# Fitting a nanobody to a strand and helix of a sulfur relay protein

A tyrosine on a helix, next to a leucine and a phenylalanine on a β-strand, marks this site on a TusE/DsrC/DsvC family sulfur relay protein from Desulfobacter. The binder is a 114-residue nanobody. All structures and binding effects here are computed estimates that only experiments could confirm.

Target sequence: MATLEFNGKTFEIDEDGFLLDYNMYNEEWVKYVQTQEGIDEMTDEHWKLVEVLQDYYEKNGIAPMVRVLSKLTKFKLKHIYELFPSGPGKGACKMAGLPKPTGCV

Starting nanobody: QVQLVESGGGLVQVGGSLRLSCVVSGSTFDNQKIGWYRQAPGKRREMVADIMAFNVKIYAGSVKGRFTISRDNAKKTSYLQMNNVKPEDTGVYYCRLESGGDYWGQGTQVTVSS

This is the structural model for those sequences.
């Protein structure tokens, strides 16, 4: 457990850098993850991934498996890595404010 | 040659304050991850605080609200401001630089006494 400070905001994170409390998700969390992924501007495709992940998590209590995420978004895994260089788990799920996933790659 | 030199350690009373410094030479410093680790006798070395690019700071839960990490890029120096120290803060404090390699200083002793 650790505390991350960015741009005047504080977040509680696990040892892998994921939010401990999904309800702490906000605009500054997105900006922090952008800096880590090297994402200059969020696009509609970035937001589609984040929103699909958040919706799935809110309904199911866990992150979707990568195959399910790919099906829901219509994005192949290669394209997900193009959007989030750290991948669907350490990139997209992290930005979405999800806890460390067991099913994402 | 990359060198990290810690200073500012010593004896401090419980509830007191101490400021540690780490001067880096022989390496790029800007945008590099630099941090402070500590080791008490018989324990593993643990992360205390890190500072990274974009002024991202990460603190161990045990020092949250009491310690502040900062850096001065012009002096290639990182600081650890230790406030409201506790006996549990006793140990050797090392700075660590991740810059094309993984570099450690020699350590500086901090001893908290009542």
């Amino acid at each position: 457990m650790a505390t991350l400070e960015f741009n005047g905001k504080t977040f509680e994170i696990d040892e892998d850098g994921f939010l401990l409390d999904y309800n702490m998700y906000n605009e500054e969390w997105v900006k922090y993850v952008q800096t880590q992924e090297g994402i200059d501007e969020m696009t509609d495709e970035h937001w589609k991934l984040v929103e699909v992940l958040q919706d799935y998590y809110e309904k199911n209590g866990i992150a979707p498996m990568v195959r399910v995420l790919s099906k829901l978004t219509k994005f192949k895994l290669k394209h997900i890595y193009e959007l989030f260089p750290s991948g669907p788990g350490k990139g997209a799920c992290k930005m979405a404010g999800l806890p460390k996933p067991t099913g994402c790659v | 040659q990359v060198q990290l030199v810690e200073s500012g350690g010593g004896l401090v009373q419980v509830g007191g304050s101490l400021r540690l410094s780490c001067v880096v030479s022989g390496s790029t410093f800007d945008n590099q991850k630099i941090g402070w680790y500590r080791q008490a006798p018989g324990k593993r070395r643990e992360m205390v605080a890190d500072i990274m690019a974009f002024n991202v700071k990460i603190y161990a839960g045990s020092v949250k609200g009491r310690f502040t990490i900062s850096r001065d890029n012009a002096k290639k120096t990182s600081y650890l401001q230790m406030n409201n120290v506790k006996p549990e803060d006793t140990g050797v404090y090392y700075c660590r630089l991740e810059s094309g390699g993984d570099y450690w200083g020699q350590g500086t002793q901090v001893t908290v006494s009542s």

Numbering is sequential along each chain, with no antibody scheme. In the nanobody's CDR2, K57 and Y59 form backbone hydrogen bonds with the target strand, while F54, V56 and I58 rest against target side chains. Framework residue K64 touches target T3 and forms a salt bridge with target E12.

Each step mutates the parent sequence, meaning the best nanobody so far. Mutations carry forward only when they improve the prediction.

## The strand pairing and its neighbours

The backbone of binder K57 pairs with that of target E5. Is K57I tolerated without loss of affinity? No, predicted affinity falls sharply, and the nanobody cannot be placed reliably. Isoleucine can make the same backbone bond, so that contact does not explain the loss.

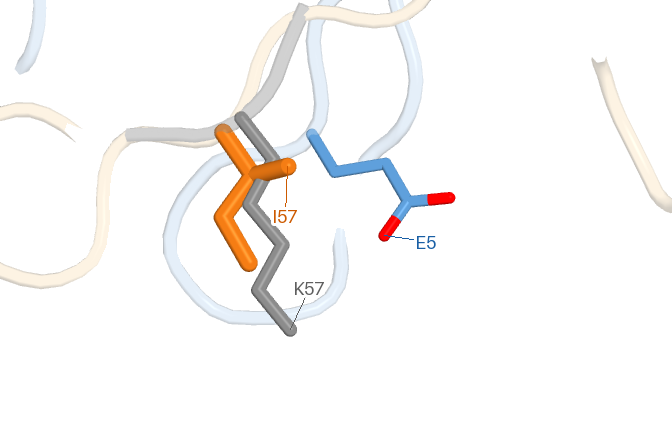
K57I beside target E5, with the old side chain gray, the new one orange and the target's residues blue. Dashes in these pictures mark polar contacts in a single prediction; the text goes by what most predictions agree on, which may be fewer bonds.

Binder A53 has no steady contact, and Y59 pairs with the backbone of target T3. Does the A53Y, Y59T variant enhance binding? No, it greatly reduces predicted binding, and no convincing complex emerges. One side chain grows while the other shrinks, and their effects cannot be separated here.

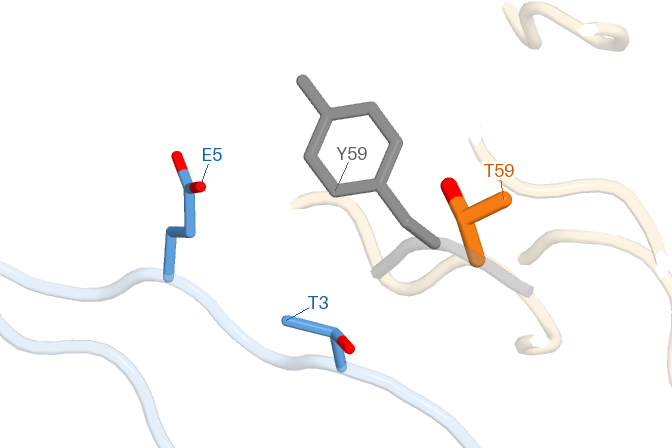
Y59T with target T3 and E5.

Binder V56 lies against target L4, F6 and Y32, and binder I58 against target L4 and I13. Do V56S and I58V together weaken binding? Yes, the predicted loss is large, and the binding geometry becomes uncertain. A polar serine and a shorter valine may cover this hydrophobic patch poorly.

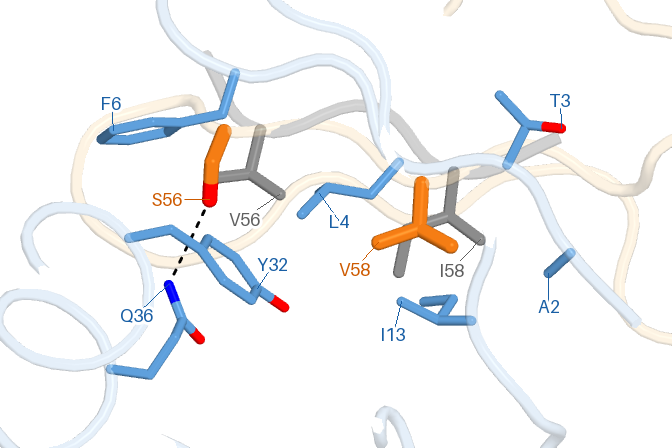
V56S and I58V among target residues including L4, F6, I13 and Y32.

The parent sequence still has A53 without a steady partner, V56 on the hydrophobic patch and K57 paired with target E5. What do you predict for complex formation with A53Y, V56A and K57I together? It is predicted to be favoured, and all three enter the parent sequence.

Binder Y53 now rests on target Q36 and makes a backbone hydrogen bond to it. A56 keeps target F6 and Y32 but gives up L4, I57 preserves the pairing, and framework G61 gains a backbone bond with target M1. Since A53Y and K57I each appear in an earlier losing variant, the smaller residue at 56 may let the loop settle in a way that accommodates them, although V56A is never tested alone.

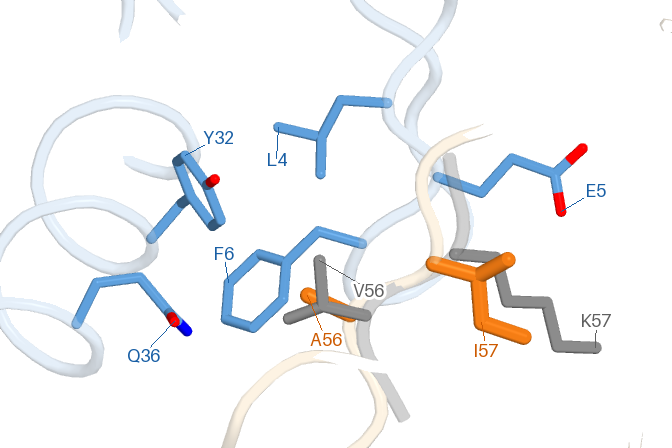
V56A and K57I with target L4, E5, F6, Y32 and Q36.

In this parent sequence, Y59 pairs with target T3 and lays its ring against target E5. Is Y59T tolerated without loss of affinity? Yes, predicted affinity even improves, and the mutation is kept. T59 retains the backbone bond and drops the E5 contact. Threonine's preference for strands may help, but apparently only in a suitable background, given its earlier showing alongside A53Y.

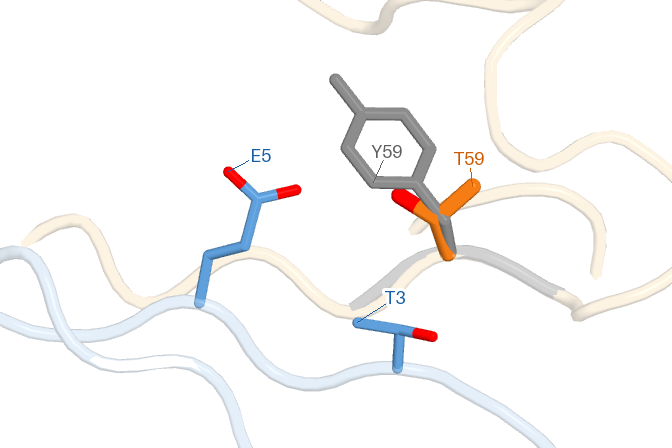
Y59T beside target T3 and E5.

## The CDR2 turn and the hydrophobic patch

Binder N55 only grazes target E5, while I58 sits against target L4 and I13. Does the N55K, I58Y variant enhance binding? No, modelled binding is much weaker, with no dependable placement. Tyrosine may be too bulky at 58, though the added positive charge at 55 could also matter.

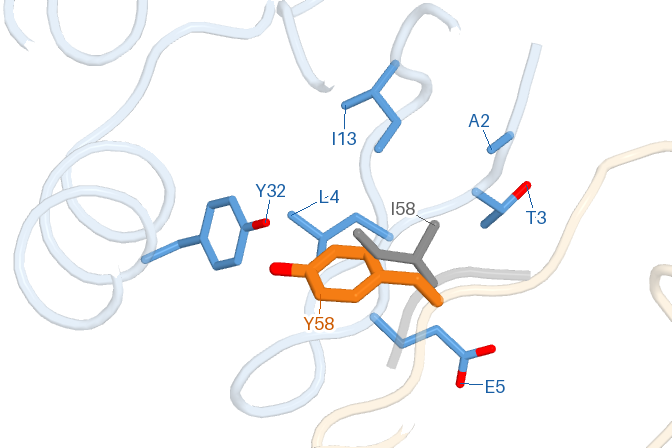
I58Y laid onto the earlier design's pose, near target L4, I13 and Y32.

Binder F54 leans on target T35, and N55 has its light contact with target E5. Do F54G and N55D weaken binding? No, they strengthen it in the prediction, and both join the parent sequence. G54 just brushes target F6 and T35, and D55 stays at the fringe of E5, so contacts do not explain the gain. Glycine and aspartate are common in tight turns, and the pair may ease the loop's bend.

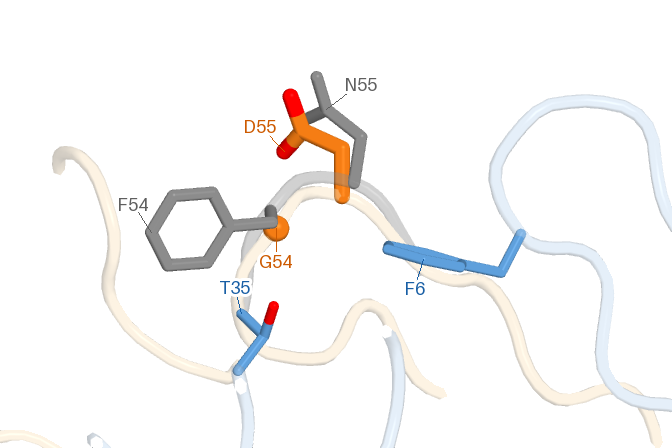
F54G and N55D with target F6 and T35.

Binder G54 now skims target F6 and T35, and I58 still meets target L4 and I13. How would G54A with I58L affect complex formation? It is predicted to be strongly disfavoured. Yet A54 rests on T35, and L58 reaches target A2 as well as L4 and I13. Added contact evidently guarantees nothing: the turn may need glycine's flexibility, or the strand may prefer isoleucine's branching.

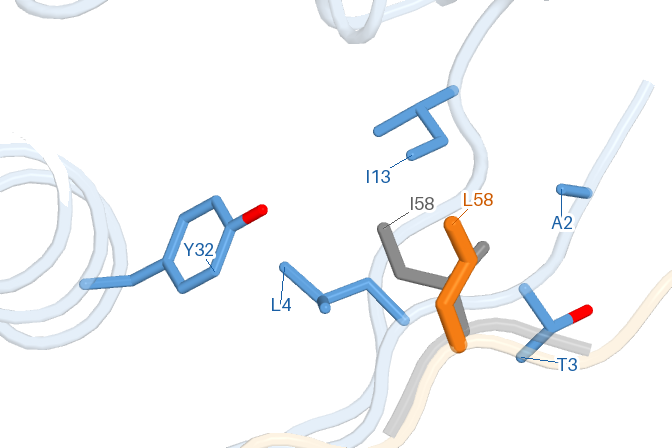
I58L with target A2, T3, L4, I13 and Y32.

Binder M52 lightly touches target Y32 and Q36, A56 sits against target F6 and Y32, and I57 pairs with target E5. Are M52E, A56L and I57L tolerated without loss of affinity? No, much of the predicted affinity is lost, and the complex is poorly defined. Leucine may crowd the aromatic rings at 56, or glutamate may bring charge too near a nonpolar surface.

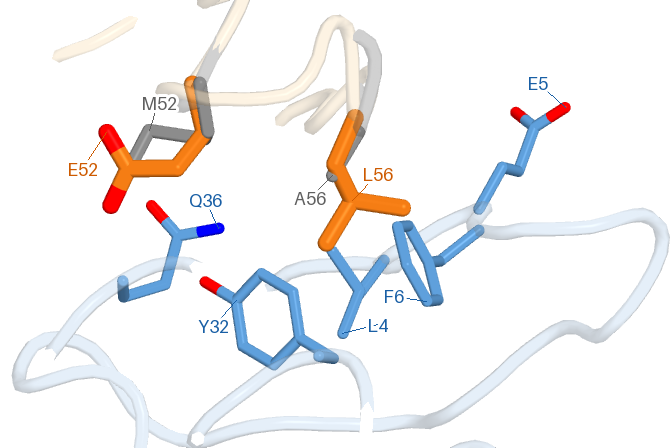
A56L and M52E laid onto the earlier design's pose, near target F6, Y32 and Q36.

## The helix contact and the adjoining strand

Binder Y53 engages target Q36, I57 pairs with target E5, and I58 covers target L4 and I13. Does the Y53F, I57M, I58V variant enhance binding? No, it reduces predicted binding. All three positions keep their partners, so the cause is probably subtler, such as the missing hydroxyl at 53, lost β-branching at 57 or one carbon fewer at 58.

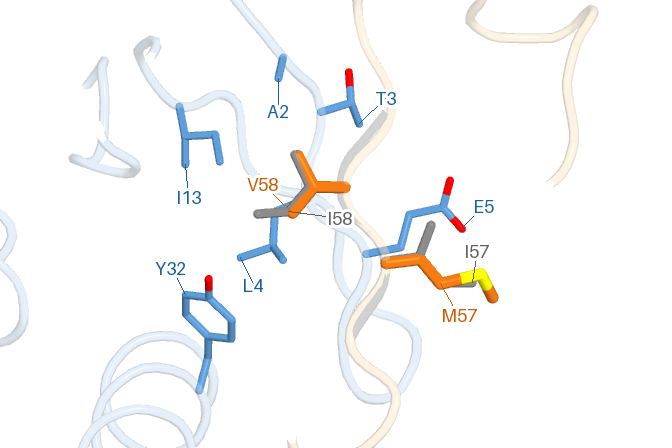
I58V and I57M among target residues including L4, E5 and I13.

In the binder's CDR1, K33 just reaches target Q36, the partner of Y53, while I58 lies on target L4 and I13. Do K33R, Y53W and I58T weaken binding? Yes, severely in the prediction, leaving no trustworthy arrangement. Threonine would put a hydroxyl on the hydrophobic patch, and the two larger side chains might crowd Q36.

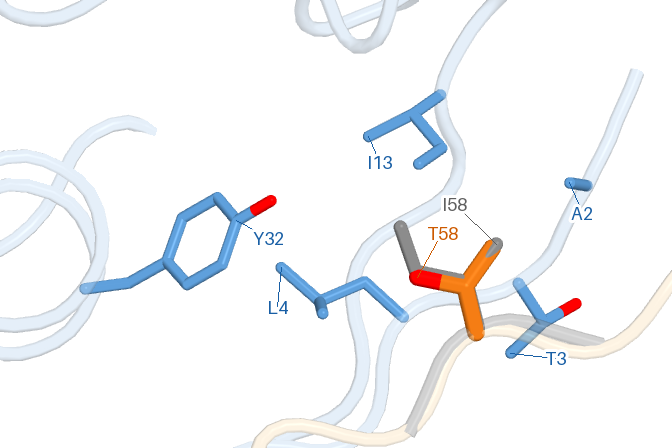
I58T with target A2, T3, L4, I13 and Y32.

Binder G54 brushes target F6 and T35, A56 meets target F6 and Y32, and I57 bonds to target E5. What happens to complex formation with G54L, A56Y and I57V? It is predicted to be heavily disfavoured, and no clear binding mode remains. Valine is a conservative replacement, so the bulk added at the two small positions is the likelier cause.

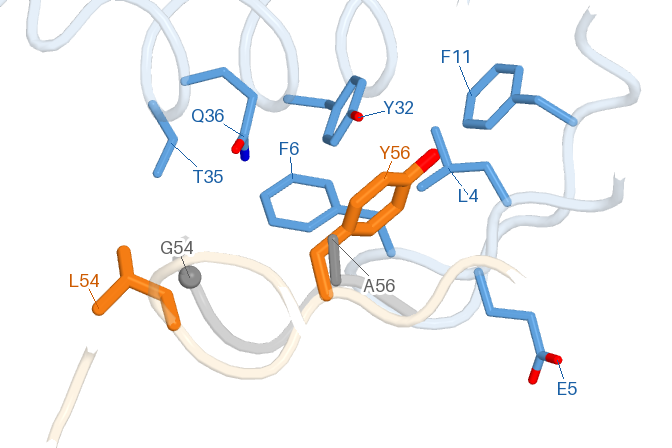
A56Y and G54L laid onto the earlier design's pose, near target F6, Y32 and T35.

Binder Y53 contacts target Q36, A56 the two aromatic rings, and I57 target E5. Is restoring their starting residues, through Y53A, A56V and I57K, tolerated without loss of affinity? No, computed affinity drops steeply, and the nanobody's position becomes unclear. G54, D55 and T59 therefore seem to depend on at least part of this trio.

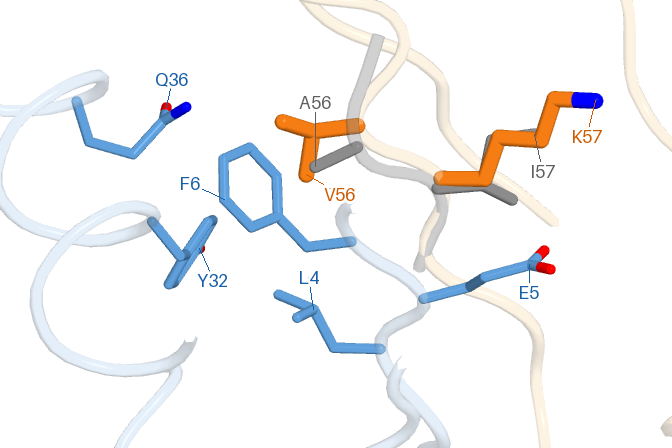
A56V and I57K with target L4, E5, F6, Y32 and Q36.

## Around the aromatic pair

The methyl group of binder A56 nestles against target F6 and Y32. Does the A56K variant enhance binding? No, expected binding is far weaker, and no reliable complex forms in the model. This single mutation isolates position 56, suggesting that a long, charged side chain is a poor match for the space by the rings.

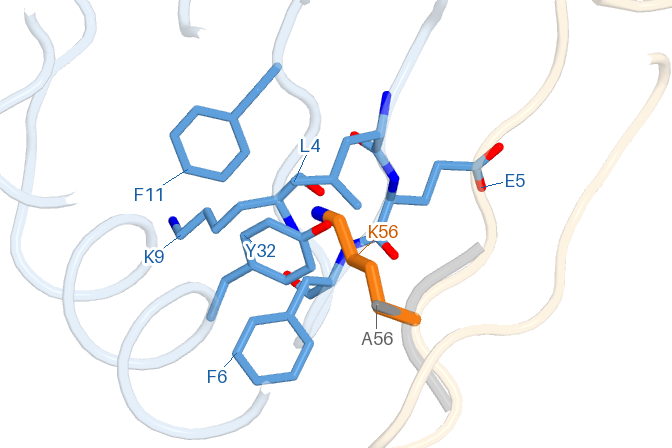
A56K laid onto the earlier design's pose, near target L4, F6, K9 and Y32.

Binder D55 makes only glancing contact with target E5. Does D55Y weaken binding? Yes, by a large predicted margin. Y55 grazes target E5 and F6, which offers little explanation. Aspartate may matter mainly for the shape of the binder's own turn.

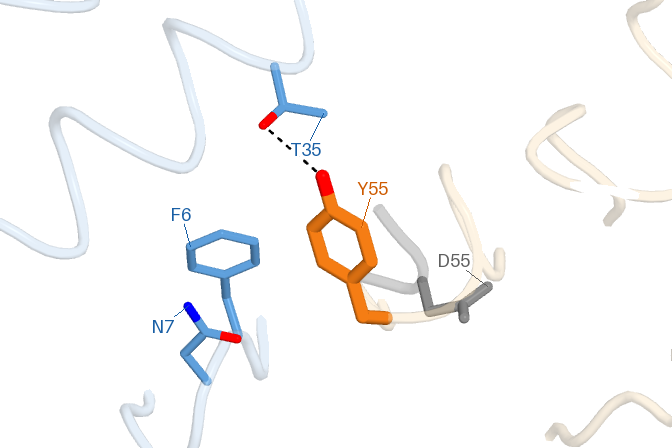
D55Y with target F6, N7 and T35.

Binder D55 skirts target E5, and I57 bonds to that residue's backbone. What would you expect D55S with I57P to do to complex formation? It is predicted to be strongly disfavoured, with no settled placement. Proline lacks an amide hydrogen and restricts the backbone, so it probably disrupts strand pairing. Losing the aspartate may add to the cost.

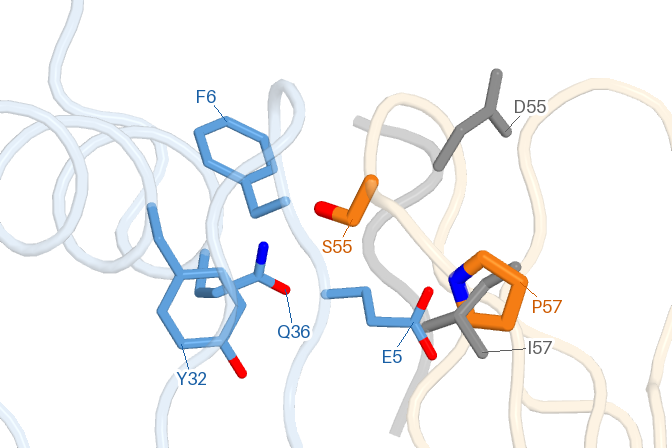
D55S and I57P laid onto the earlier design's pose, with target E5, F6, Y32 and Q36.

Binder A56 faces target F6 and Y32, and I58 faces target L4 and I13. Are A56F and I58Y tolerated without loss of affinity? No, predicted affinity is far lower, and the docking is uncertain. Rings often suit hydrophobic surfaces, but here they may hold the paired backbones apart.

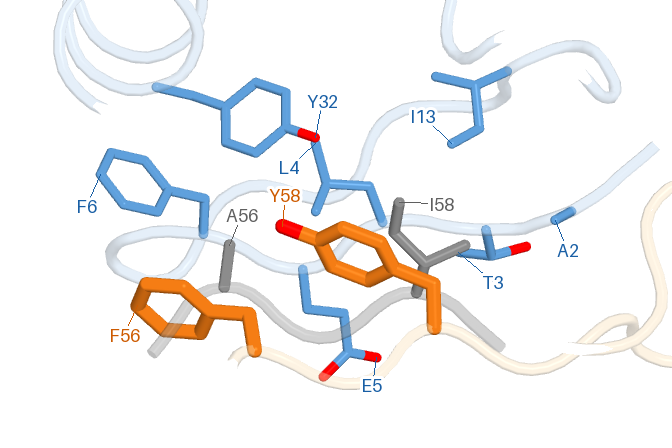
I58Y and A56F among target residues including L4, F6, I13 and Y32.

## The two flanks of the site

On the helix side, binder M52 lightly meets target Y32 and Q36, while Y53 both rests on Q36 and hydrogen bonds to it. Does the M52L, Y53P variant enhance binding? No, it reduces modelled binding. L52 sits more firmly against Y32 and Q36, and P53 keeps the backbone bond but loses the packing. That loss, or proline's rigidity, may outweigh any benefit from leucine.

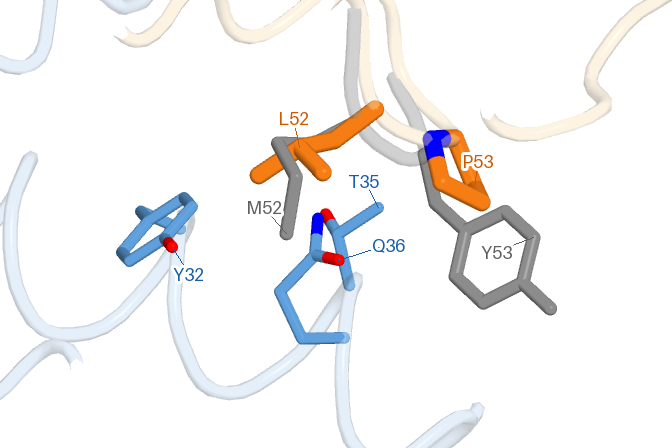
Y53P and M52L with target Y32, T35 and Q36.

On the strand side, binder I58 contacts target L4 and I13, and T59 pairs with target T3. How does complex formation respond to I58F with T59F? It is predicted to be greatly disfavoured, and the chains find no convincing fit. A ring may be too large at 58, and phenylalanine at 59 may undo the benefit of replacing tyrosine there.

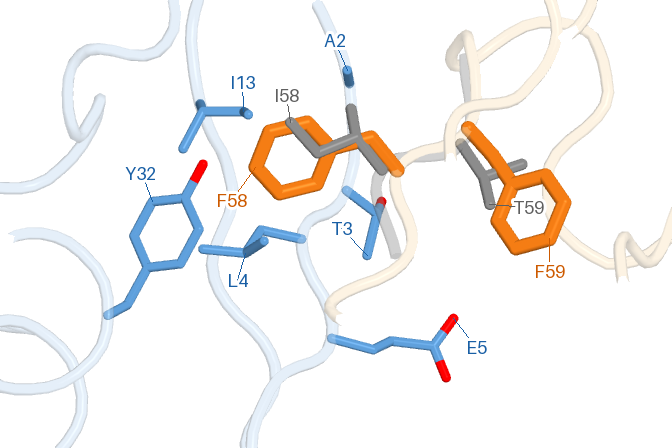
I58F and T59F laid onto the earlier design's pose, near target T3, L4, E5 and I13.

## The whole interface

The best design carries A53Y, F54G, N55D, V56A, K57I and Y59T. It is predicted to bind far better than the starting nanobody, and its interface is modelled with confidence.

Final nanobody: QVQLVESGGGLVQVGGSLRLSCVVSGSTFDNQKIGWYRQAPGKRREMVADIMYGDAIITAGSVKGRFTISRDNAKKTSYLQMNNVKPEDTGVYYCRLESGGDYWGQGTQVTVSS

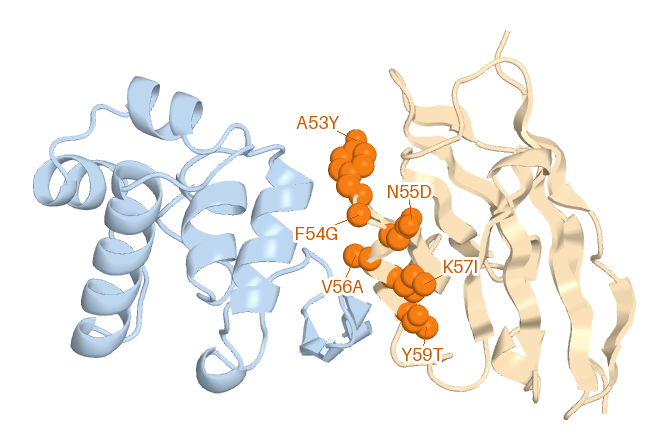
The final complex, with the target pale blue, the binder pale orange and the side chains that differ from the start as orange spheres.

The predictions favour a binder that pairs with the target's N-terminal stretch, through backbone bonds from binder I57, T59 and G61 to target E5, T3 and M1. Threonine is preferred to tyrosine at 59 once the neighbouring mutations are present, and isoleucine at 57 succeeds only in company with Y53 and A56. Binder K64 adds contact with target T3 and a salt bridge, now to target E5.

For packing, they favour tyrosine at 53 against target Q36, a small alanine at 56 against target F6 and Y32, and isoleucine at 58 against target L4 and I13. Every variant that replaces I58 fares worse, although each also carries other mutations. The turn does best with glycine and aspartate at 54 and 55, despite their scant contact with the target.

The predictions argue against bulky residues at 54 to 56, lysine at 56, proline in the paired strand, and aromatic or polar replacements at 58. These preferences are best applied as a set, because the same mutation can belong to a losing variant in one background and a winning variant in another.